# Fitting a nanobody to the helical face of an A/B barrel protein

How does a binder grip a surface where greasy side chains lie among charged and polar ones? It must cover the first kind without leaving the second short of hydrogen-bonding partners. That is the problem at this largely helical site on a stress-response A/B barrel domain-containing protein from Bacteroidota.

Target: MDTQTRREFISETGKATVMGGIGAFSSATWENQLAHKFIHHVYFWLKQPDSAADKQKLIAGLKKLASAKTIRMSHIGVPAATNRDVIDRSYAVSWLLVFDNAADQESYQNDPIHHQFIDDCSPLWQKVVVYDSVEPA

Starting nanobody: QVQLQESGGGLVQPGGSLRLSCAASGSVISSYAVGWYRQAPGKQREPVAISYADGTLRYAEPVKGRFTISRDNAQNKVYLQMNSLKPEDTAVYYCWLFNRETYSHSWGQGTQVTVSS

Predicted structure:
């Protein structure tokens, strides 16, 4: 009883102190990182979907593009190994960007690094789909 | 939709000059990136000179200082002045237009430039 009670007391005391501070901080920190952001999410379909060389050229171009001044966060993706009816795996490469606002996304499109990306890589794709999103009002 | 027609290609000696012209129809070019790509035999098509709608000009490194792109939005034309031409400039030159609203492009049919003695 004493050993079990002491362990429960230490666990309760430490848990209550840690959980009260850490839980609230962790939740607020995660949500604040994306709060009020402008999300620009691009999906590319290649003219030659089976060309590893073209896919690698597009990915290399996106890696350079990630240096544009107003990008807060970025992700270069390929279709994950997931298989459900609602999953569209037909694209070759995805490009996720987070900006502070719409003006920073517009500035990104006029950045010289973006112009270089268009020059080098736009002949590689057949189709592009873009989803721009902001928090609900 | 947008149709692009090149002219001004031909045979020229090394060190010579040519002026390429591209006429656009079916839409105005003022809001588009426009310019020139080239493709030599056995090589991939590559950018040469691009005029962006915001006034930015970009040139491939091998042509800097020798080639000058210009656009005439009122006449719907794009030009490439090519000076100090070299044998390695031999290629089919394509007029190119990029619509950033659709992220799509249009190509002309190409005009041959041959630099040879």
């Amino acid at each position: 009883m004493d050993t079990q009670t002491r362990r429960e007391f230490i666990s309760e005391t430490g848990k209550a102190t840690v959980m009260g501070g850490i839980g609230a901080f962790s939740s607020a920190t995660w949500e604040n990182q994306l709060a009020h952001k402008f999300i620009h999410h691009v999906y590319f379909w290649l003219k030659q979907p089976d060309s590893a060389a073209d896919k690698q050229k597009l990915i290399a171009g996106l890696k350079k593009l990630a240096s544009a001044k107003t990008i807060r966060m970025s992700h270069i993706g390929v279709p994950a190994a997931t298989n459900r009816d609602v999953i569209d795996r037909s694209y070759a490469v995805s490009w996720l960007l987070v900006f502070d606002n719409a003006a920073d996304q517009e500035s990104y499109q006029n950045d010289p690094i973006h112009h270089q990306f268009i020059d080098d890589c736009s002949p590689l794709w057949q189709k592009v789909v873009v989803y721009d999103s902001v928090e609900p009002a | 939709q947008v149709q692009l027609q090149e002219s001004g290609g031909g045979l020229v000696q090394p060190g010579g000059s040519l002026r390429l012209s591209c006429a656009a129809s079916g839409s105005v070019i003022s809001s588009y990136a426009v310019g020139w790509y080239r493709q030599a035999p056995g090589k991939q098509r590559e950018p040469v000179a691009i005029s962006y709608a915001d006034g930015t000009l970009r040139y491939a490194e091998p042509v800097k200082g020798r080639f000058t792109i210009s656009r005439d939005n009122a006449q719907n034309k794009v030009y490439l002045q090519m000076n100090s031409l070299k044998p390695e400039d031999t290629a089919v030159y394509y007029c190119w237009l990029f619509n950033r609203e659709t992220y799509s492009h249009s190509w002309g049919q190409g005009t041959q430039v041959t630099v040879s003695s």

Both chains are numbered sequentially, with no antibody numbering scheme. Every structure here is a model, and every outcome is predicted from such models rather than measured.

At the start, the binder's CDR2 loop faces target H115, Q116 and D119, while CDR3 covers target I118, S122, W125 and V128. Each mutant is made from, and compared with, the best design so far, called the reference.

## The CDR2 and CDR3 footprint

Problem: Should D54→R/F98→D be considered a downgrade from the reference, the starting nanobody?

Solution: Yes, a predicted downgrade. In CDR2, R54 trades a hydrogen bond to target H115 for a salt bridge with target E106. In CDR3, F98 lies against target I118, S122 and W125, whereas D98 only grazes target Q109 and H115. The pose shifts, and framework Y37 loses its contacts. A carboxylate probably suits the ring's greasy site poorly, though either edit could be responsible.

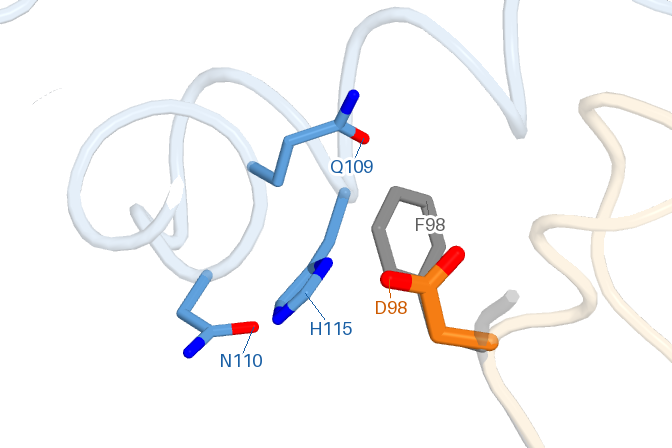
F98→D near target Q109, N110 and H115, with the old binder laid onto the new pose, the old side chain gray, the new one orange and target residues blue. In every panel, a dashed line is a polar contact in that particular model; some don't hold up in repeat predictions, and the text doesn't count them.

Problem: Does Y52→H/H105→D weaken the binder's predicted hold?

Solution: No, the modelled hold becomes firmer. In CDR2, H52 keeps the tyrosine's packing on target H115 and hydrogen bond to target D119, but drops its bond to the H115 backbone. In CDR3, D105 replaces a hydrogen bond to target K47 with a salt bridge and gives up contact with target P123. The charge pair may help, but the credit cannot be divided. Both edits carry forward.

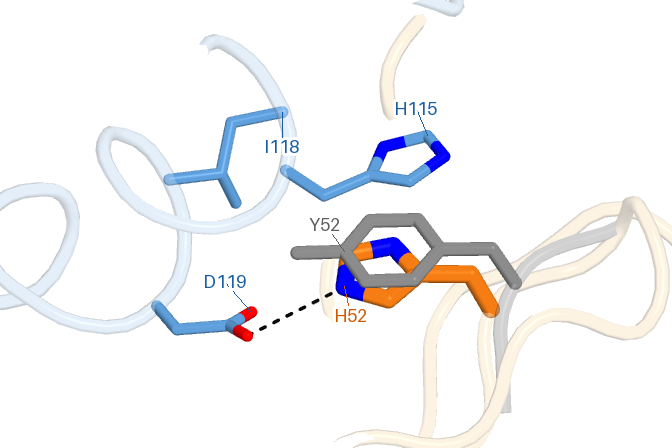
Y52→H beside target H115, I118 and D119.

Problem: Is the D105→Q mutant expected to bind more tightly than the new reference?

Solution: Yes, more tightly in the model. The salt bridge to target K47 disappears, and Q105 instead rests on target S122 and hydrogen-bonds to its backbone. Binder Y103 also regains contact with target I118. An exposed salt bridge competes with water, so a neutral amide reaching the backbone may be worth more. Q105 joins the reference.

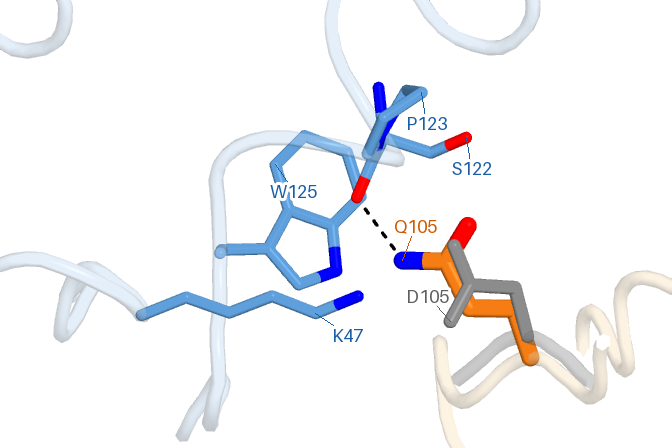
D105→Q with target K47, S122, P123 and W125.

Problem: Where does T56→S/Q105→P land relative to the reference?

Solution: Far below it, by prediction. No reliable pose emerges, so the new contacts are unknown. In the reference, T56 of CDR2 leans on target H115 and Q105 bonds to the target backbone. Serine lacks threonine's methyl group, while proline cannot donate a hydrogen bond and may distort CDR3.

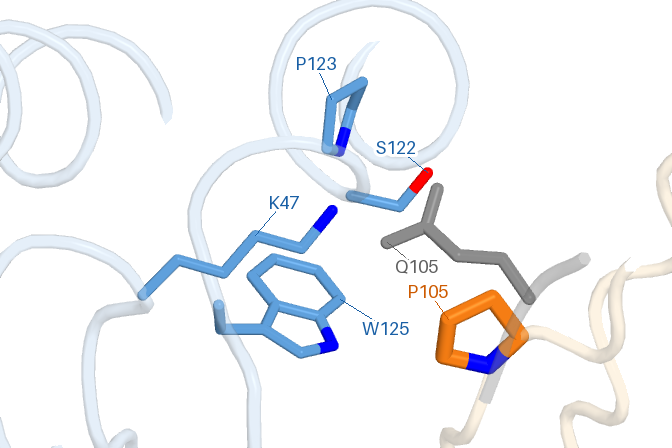
Q105→P with target K47, S122, P123 and W125.

## The patch around target I118 and its polar border

Problem: Is F98→N predicted to be worse at binding than the reference?

Solution: Yes, much worse in the model. The phenyl ring spans target I118, S122 and W125, but asparagine merely brushes the first two. A new hydrogen bond from binder H52 to target H115 does not compensate. This lone edit suggests that the patch needs broad nonpolar cover.

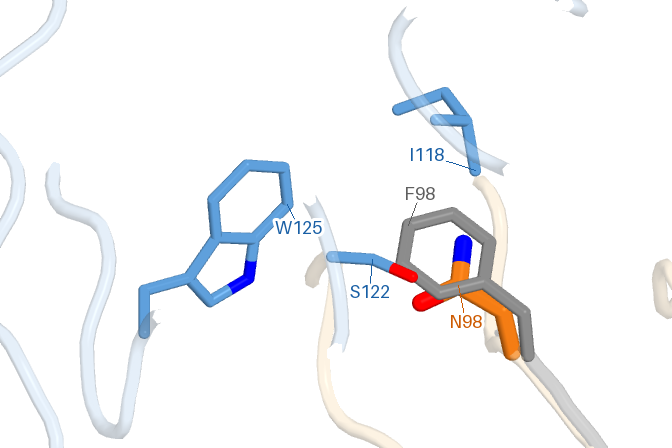
F98→N facing target I118, S122 and W125.

Problem: Is R58→Y/Y103→H harmful or helpful?

Solution: Very harmful, the prediction suggests, and the model finds no dependable pose. R58 in CDR2 normally lies across target H115 and Q116 and forms a salt bridge with target D119. Y103 in CDR3 hydrogen-bonds to target H114 and packs against target I118, W125 and V128. Losing either the charge or the tyrosine's reach could matter.

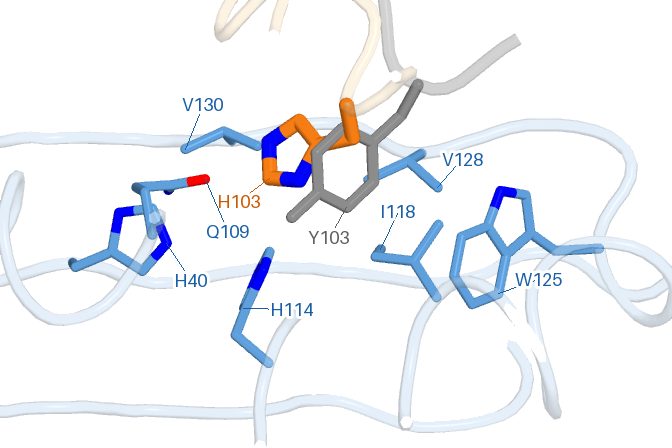
Y103→H among target H114, I118, W125 and V128.

Problem: Does I50→L/D54→G count as a downgrade?

Solution: Yes, a large predicted downgrade. In CDR2, L50 touches target D119 just as isoleucine does, while glycine forfeits D54's hydrogen bond to target H115. That loss, perhaps with a looser loop, is the more visible explanation, but the leucine is not tested alone.

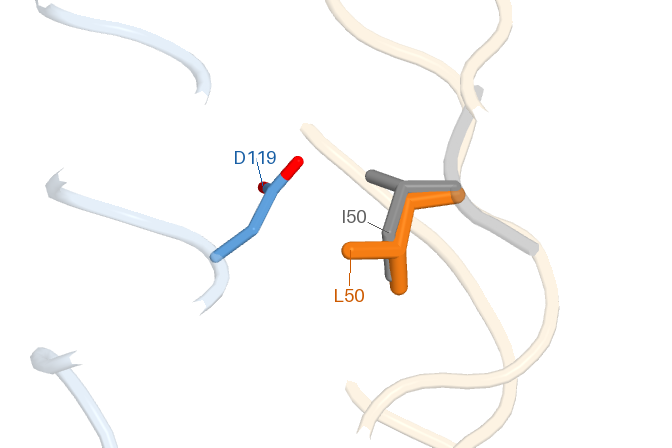
I50→L next to target D119.

Problem: Does H52→R/F98→Y reduce how well the binder is expected to hold on?

Solution: Yes, the predicted hold is greatly reduced. R52 gains a salt bridge with target D119 and a bond to the target H115 backbone, yet binder D54, T56 and R58 all lose contacts with H115. Y98 keeps target I118 and S122 but misses W125. Both side chains are bigger than those they replace and may disturb the fit.

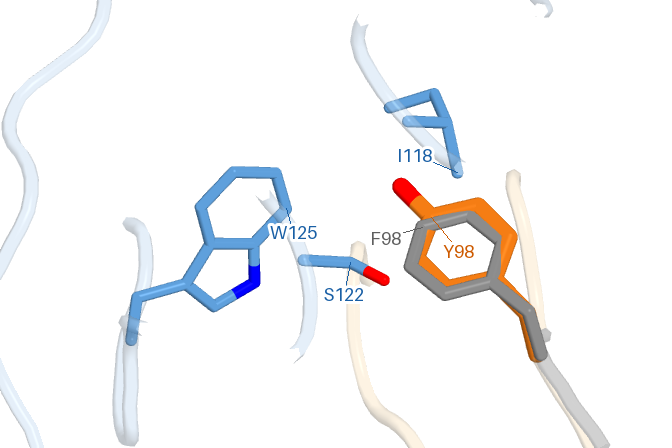
F98→Y facing target I118, S122 and W125.

## Target H114, H115 and the W125 surface

Problem: Does D54→S/Y103→V bind more tightly than the reference in the model?

Solution: No, it is predicted to bind far less tightly, and its pose is unresolved. Serine removes the carboxylate that bonds to target H115. Valine has neither the ring that covers target I118, W125 and V128 nor a hydroxyl for target H114. Their separate costs are unknown.

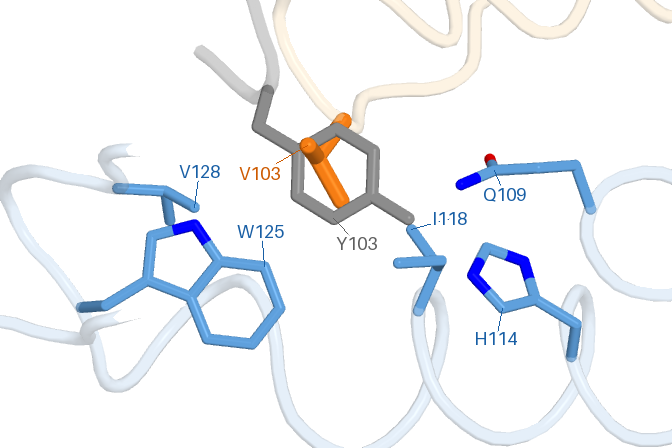
Y103→V with target H114, I118, W125 and V128.

Problem: Where does Y103→I land against the reference?

Solution: Far below it, as computed. Isoleucine still meets target W125 and V128, but loses the packing on target I118 and the hydrogen bonds to target H114 and W125. Greasiness alone seems insufficient here, where tyrosine offers a long, flat ring with a polar tip.

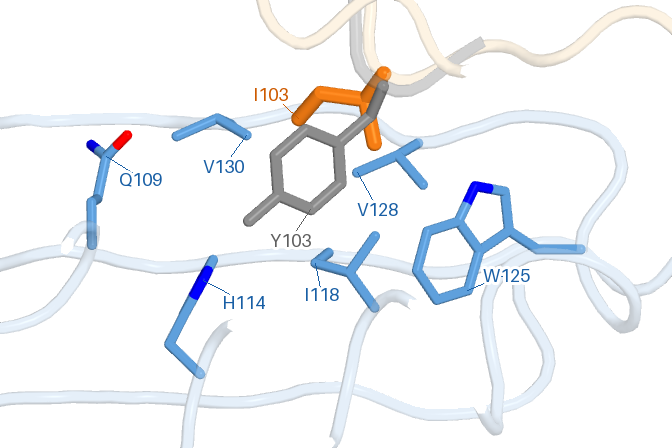
Y103→I with target H114, I118, W125 and V128.

Problem: Is R58→K/Y103→R expected to be a worse binder?

Solution: Yes, far worse by prediction, with no trustworthy pose to inspect. Lysine keeps the charge that pairs with target D119 but lacks arginine's flat guanidinium group. R103 brings a charge to the largely nonpolar surface of target W125 and V128. Either change might unsettle the interface.

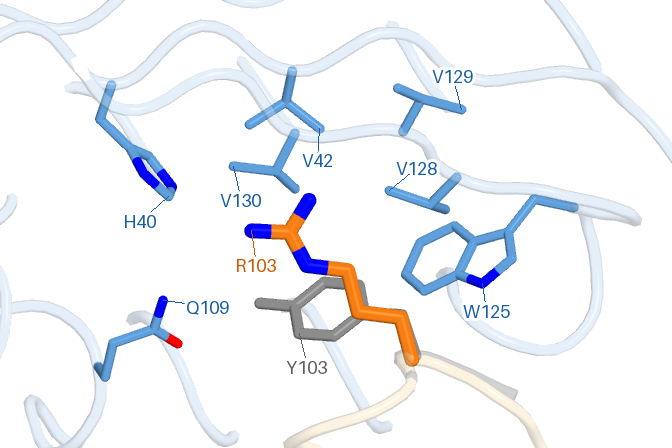
Y103→R near target Q109, W125, V128 and V130, with the mutant laid onto the reference pose.

Problem: Is H52→R on its own harmful or helpful?

Solution: Harmful, according to the model. The hydrogen bond to target D119 becomes a salt bridge, but binder D54, T56 and R58 again lose contacts with target H115. The long arginine probably disrupts that cluster at a cost the charge pair cannot repay. The drop is smaller than for H52→R/F98→Y, suggesting that Y98 adds a penalty there.

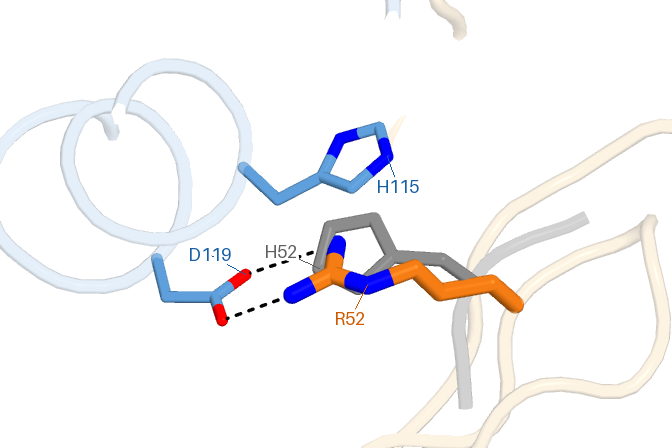
H52→R beside target H115 and D119.

## Along the helix from target Q109 to S122

Problem: Should I50→Y/F98→N be considered a downgrade?

Solution: Yes, a steep predicted downgrade, and no convincing pose is found. Tyrosine adds bulk where I50 touches target D119, and asparagine removes the ring over target I118, S122 and W125. Since F98→N is already very costly alone, this mutant says little about position 50.

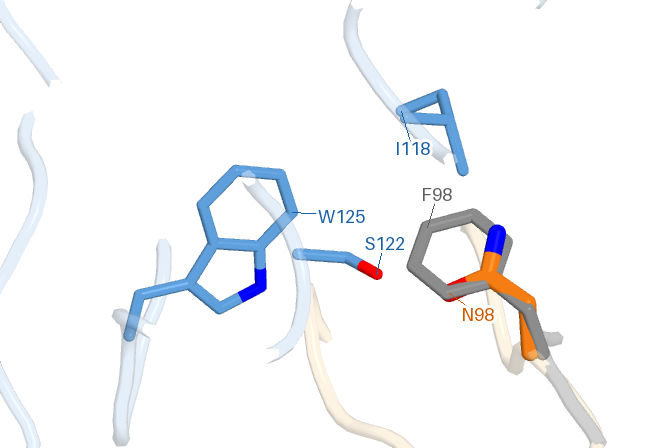
F98→N near target I118, S122 and W125, with the mutant laid onto the reference pose.

Problem: Does D54→N/R100→K loosen the predicted hold?

Solution: Yes, the modelled hold is much weaker. D54's hydrogen bond to target H115 fades to a glancing contact. In CDR3, R100 packs against target Q109 and bonds to target N110, whereas lysine hardly reaches either. Both edits look conservative, but hydrogen bonds depend on the exact placement of donors and acceptors, which may explain the loss.

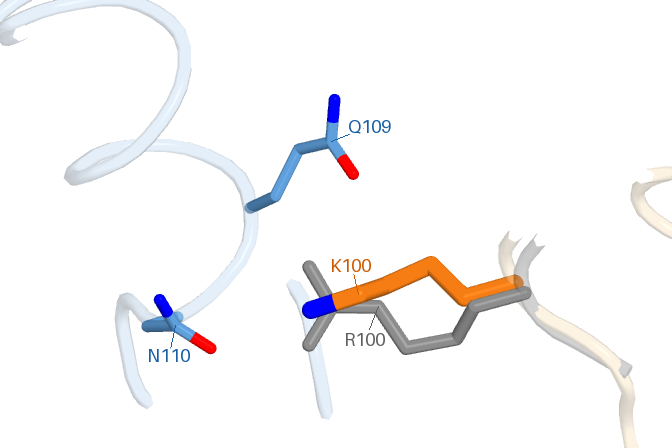
R100→K beside target Q109 and N110.

Problem: Is F98→Y/Q105→G predicted to bind more tightly than the reference?

Solution: No, far less tightly in the model. Y98 keeps all of phenylalanine's partners, but glycine gives up the packing and backbone bond at target S122. Binder Y103 also loses its bond to target H114 and its packing on target I118 and W125, while gaining target V130. The damage apparently spreads through CDR3.

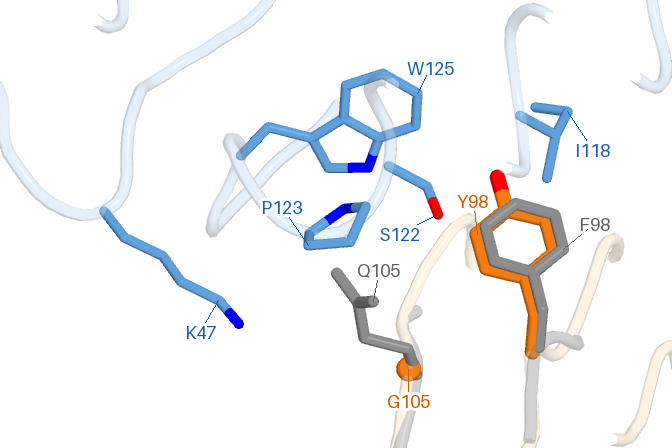
F98→Y/Q105→G with target K47, I118, S122, P123 and W125.

Problem: Where does T56→S/F98→Y fall relative to the reference?

Solution: Below it, by prediction. S56 scarcely touches target H115, which threonine packs against. Y98 retains target I118, S122 and W125, but binder Y103 again leaves target H114 and I118 for V130. Because this recurs with a different accompanying edit, the extra hydroxyl at 98 may be displacing the neighboring ring.

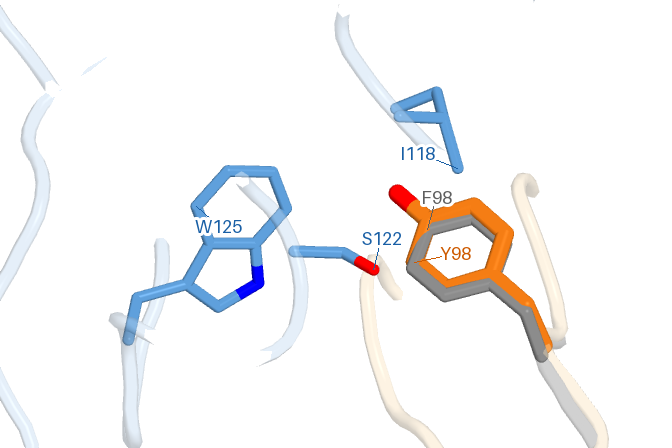
F98→Y with target I118, S122 and W125.

Problem: Is F98→V worse at binding in the model?

Solution: Yes, it is predicted to be far worse. Valine is nonpolar but short, only skimming target I118 and losing S122 and W125. An added bond from binder Q105 to the target W125 backbone does not make up for this. The site appears to need phenylalanine's size as well as its greasiness.

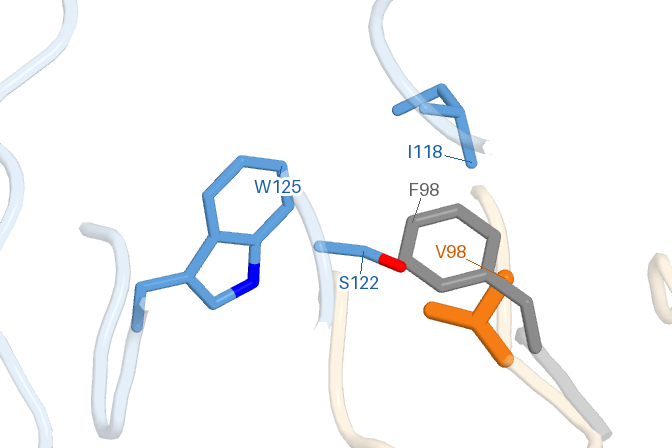
F98→V facing target I118, S122 and W125.

Problem: Is I50→H/W96→Y harmful or helpful?

Solution: Helpful, the prediction suggests. H50 stays against target D119, as isoleucine does. At the base of CDR3, Y96 exchanges tryptophan's packing on target I118 for a hydrogen bond to target S122. Binder H52 gains a bond to target H115, and Q105 gains one to the target W125 backbone. The richer polar network may explain the gain, though neither edit is isolated. Both are kept.

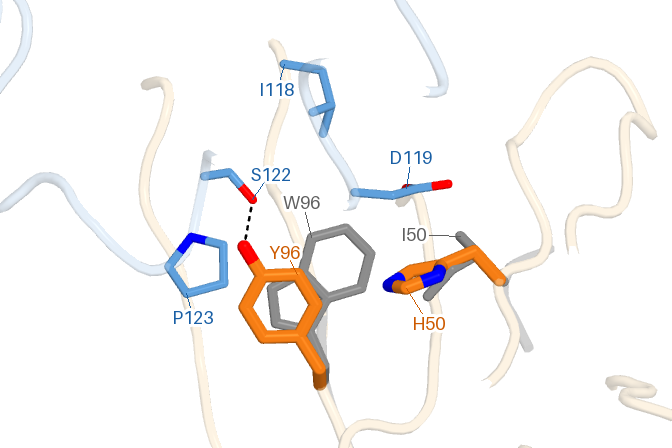
I50→H/W96→Y with target I118, D119, S122 and P123.

## The whole interface

The best design carries I50→H/Y52→H/W96→Y/H105→Q. Its predicted binding is far better than the starting nanobody's, and its interface is modelled with confidence.

Final nanobody: QVQLQESGGGLVQPGGSLRLSCAASGSVISSYAVGWYRQAPGKQREPVAHSHADGTLRYAEPVKGRFTISRDNAQNKVYLQMNSLKPEDTAVYYCYLFNRETYSQSWGQGTQVTVSS

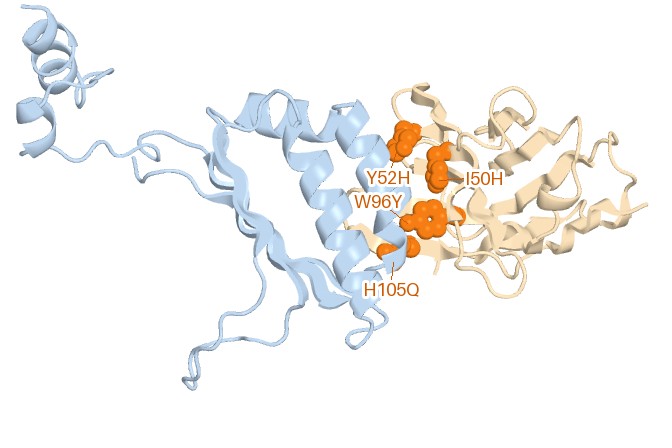
The final complex, with the target pale blue, the binder pale orange and the side chains that differ from the start as orange spheres.

What does this target want? Over its I118 and W125 patch, the predictions favor two aromatic rings: phenylalanine at binder position 98, and tyrosine at 103 with its hydroxyl reaching target H114. Single edits give the firmest support to these choices.

Around target H115 and D119, they favor a compact histidine at binder position 52, with H50, D54, T56 and R58 alongside. Near target S122, they favor neutral hydrogen-bond donors, Q105 and Y96. Binder R100 meets target Q109, while framework Y37 and W107 rest on target P123. Apart from H52 and Q105, these positions are either changed only in pairs or left untested, so their individual needs are less certain.

The predictions argue against shrinking either aromatic ring, adding polarity at 98, or pursuing a salt bridge at 52 or 105 at the expense of neighboring packing and hydrogen bonds.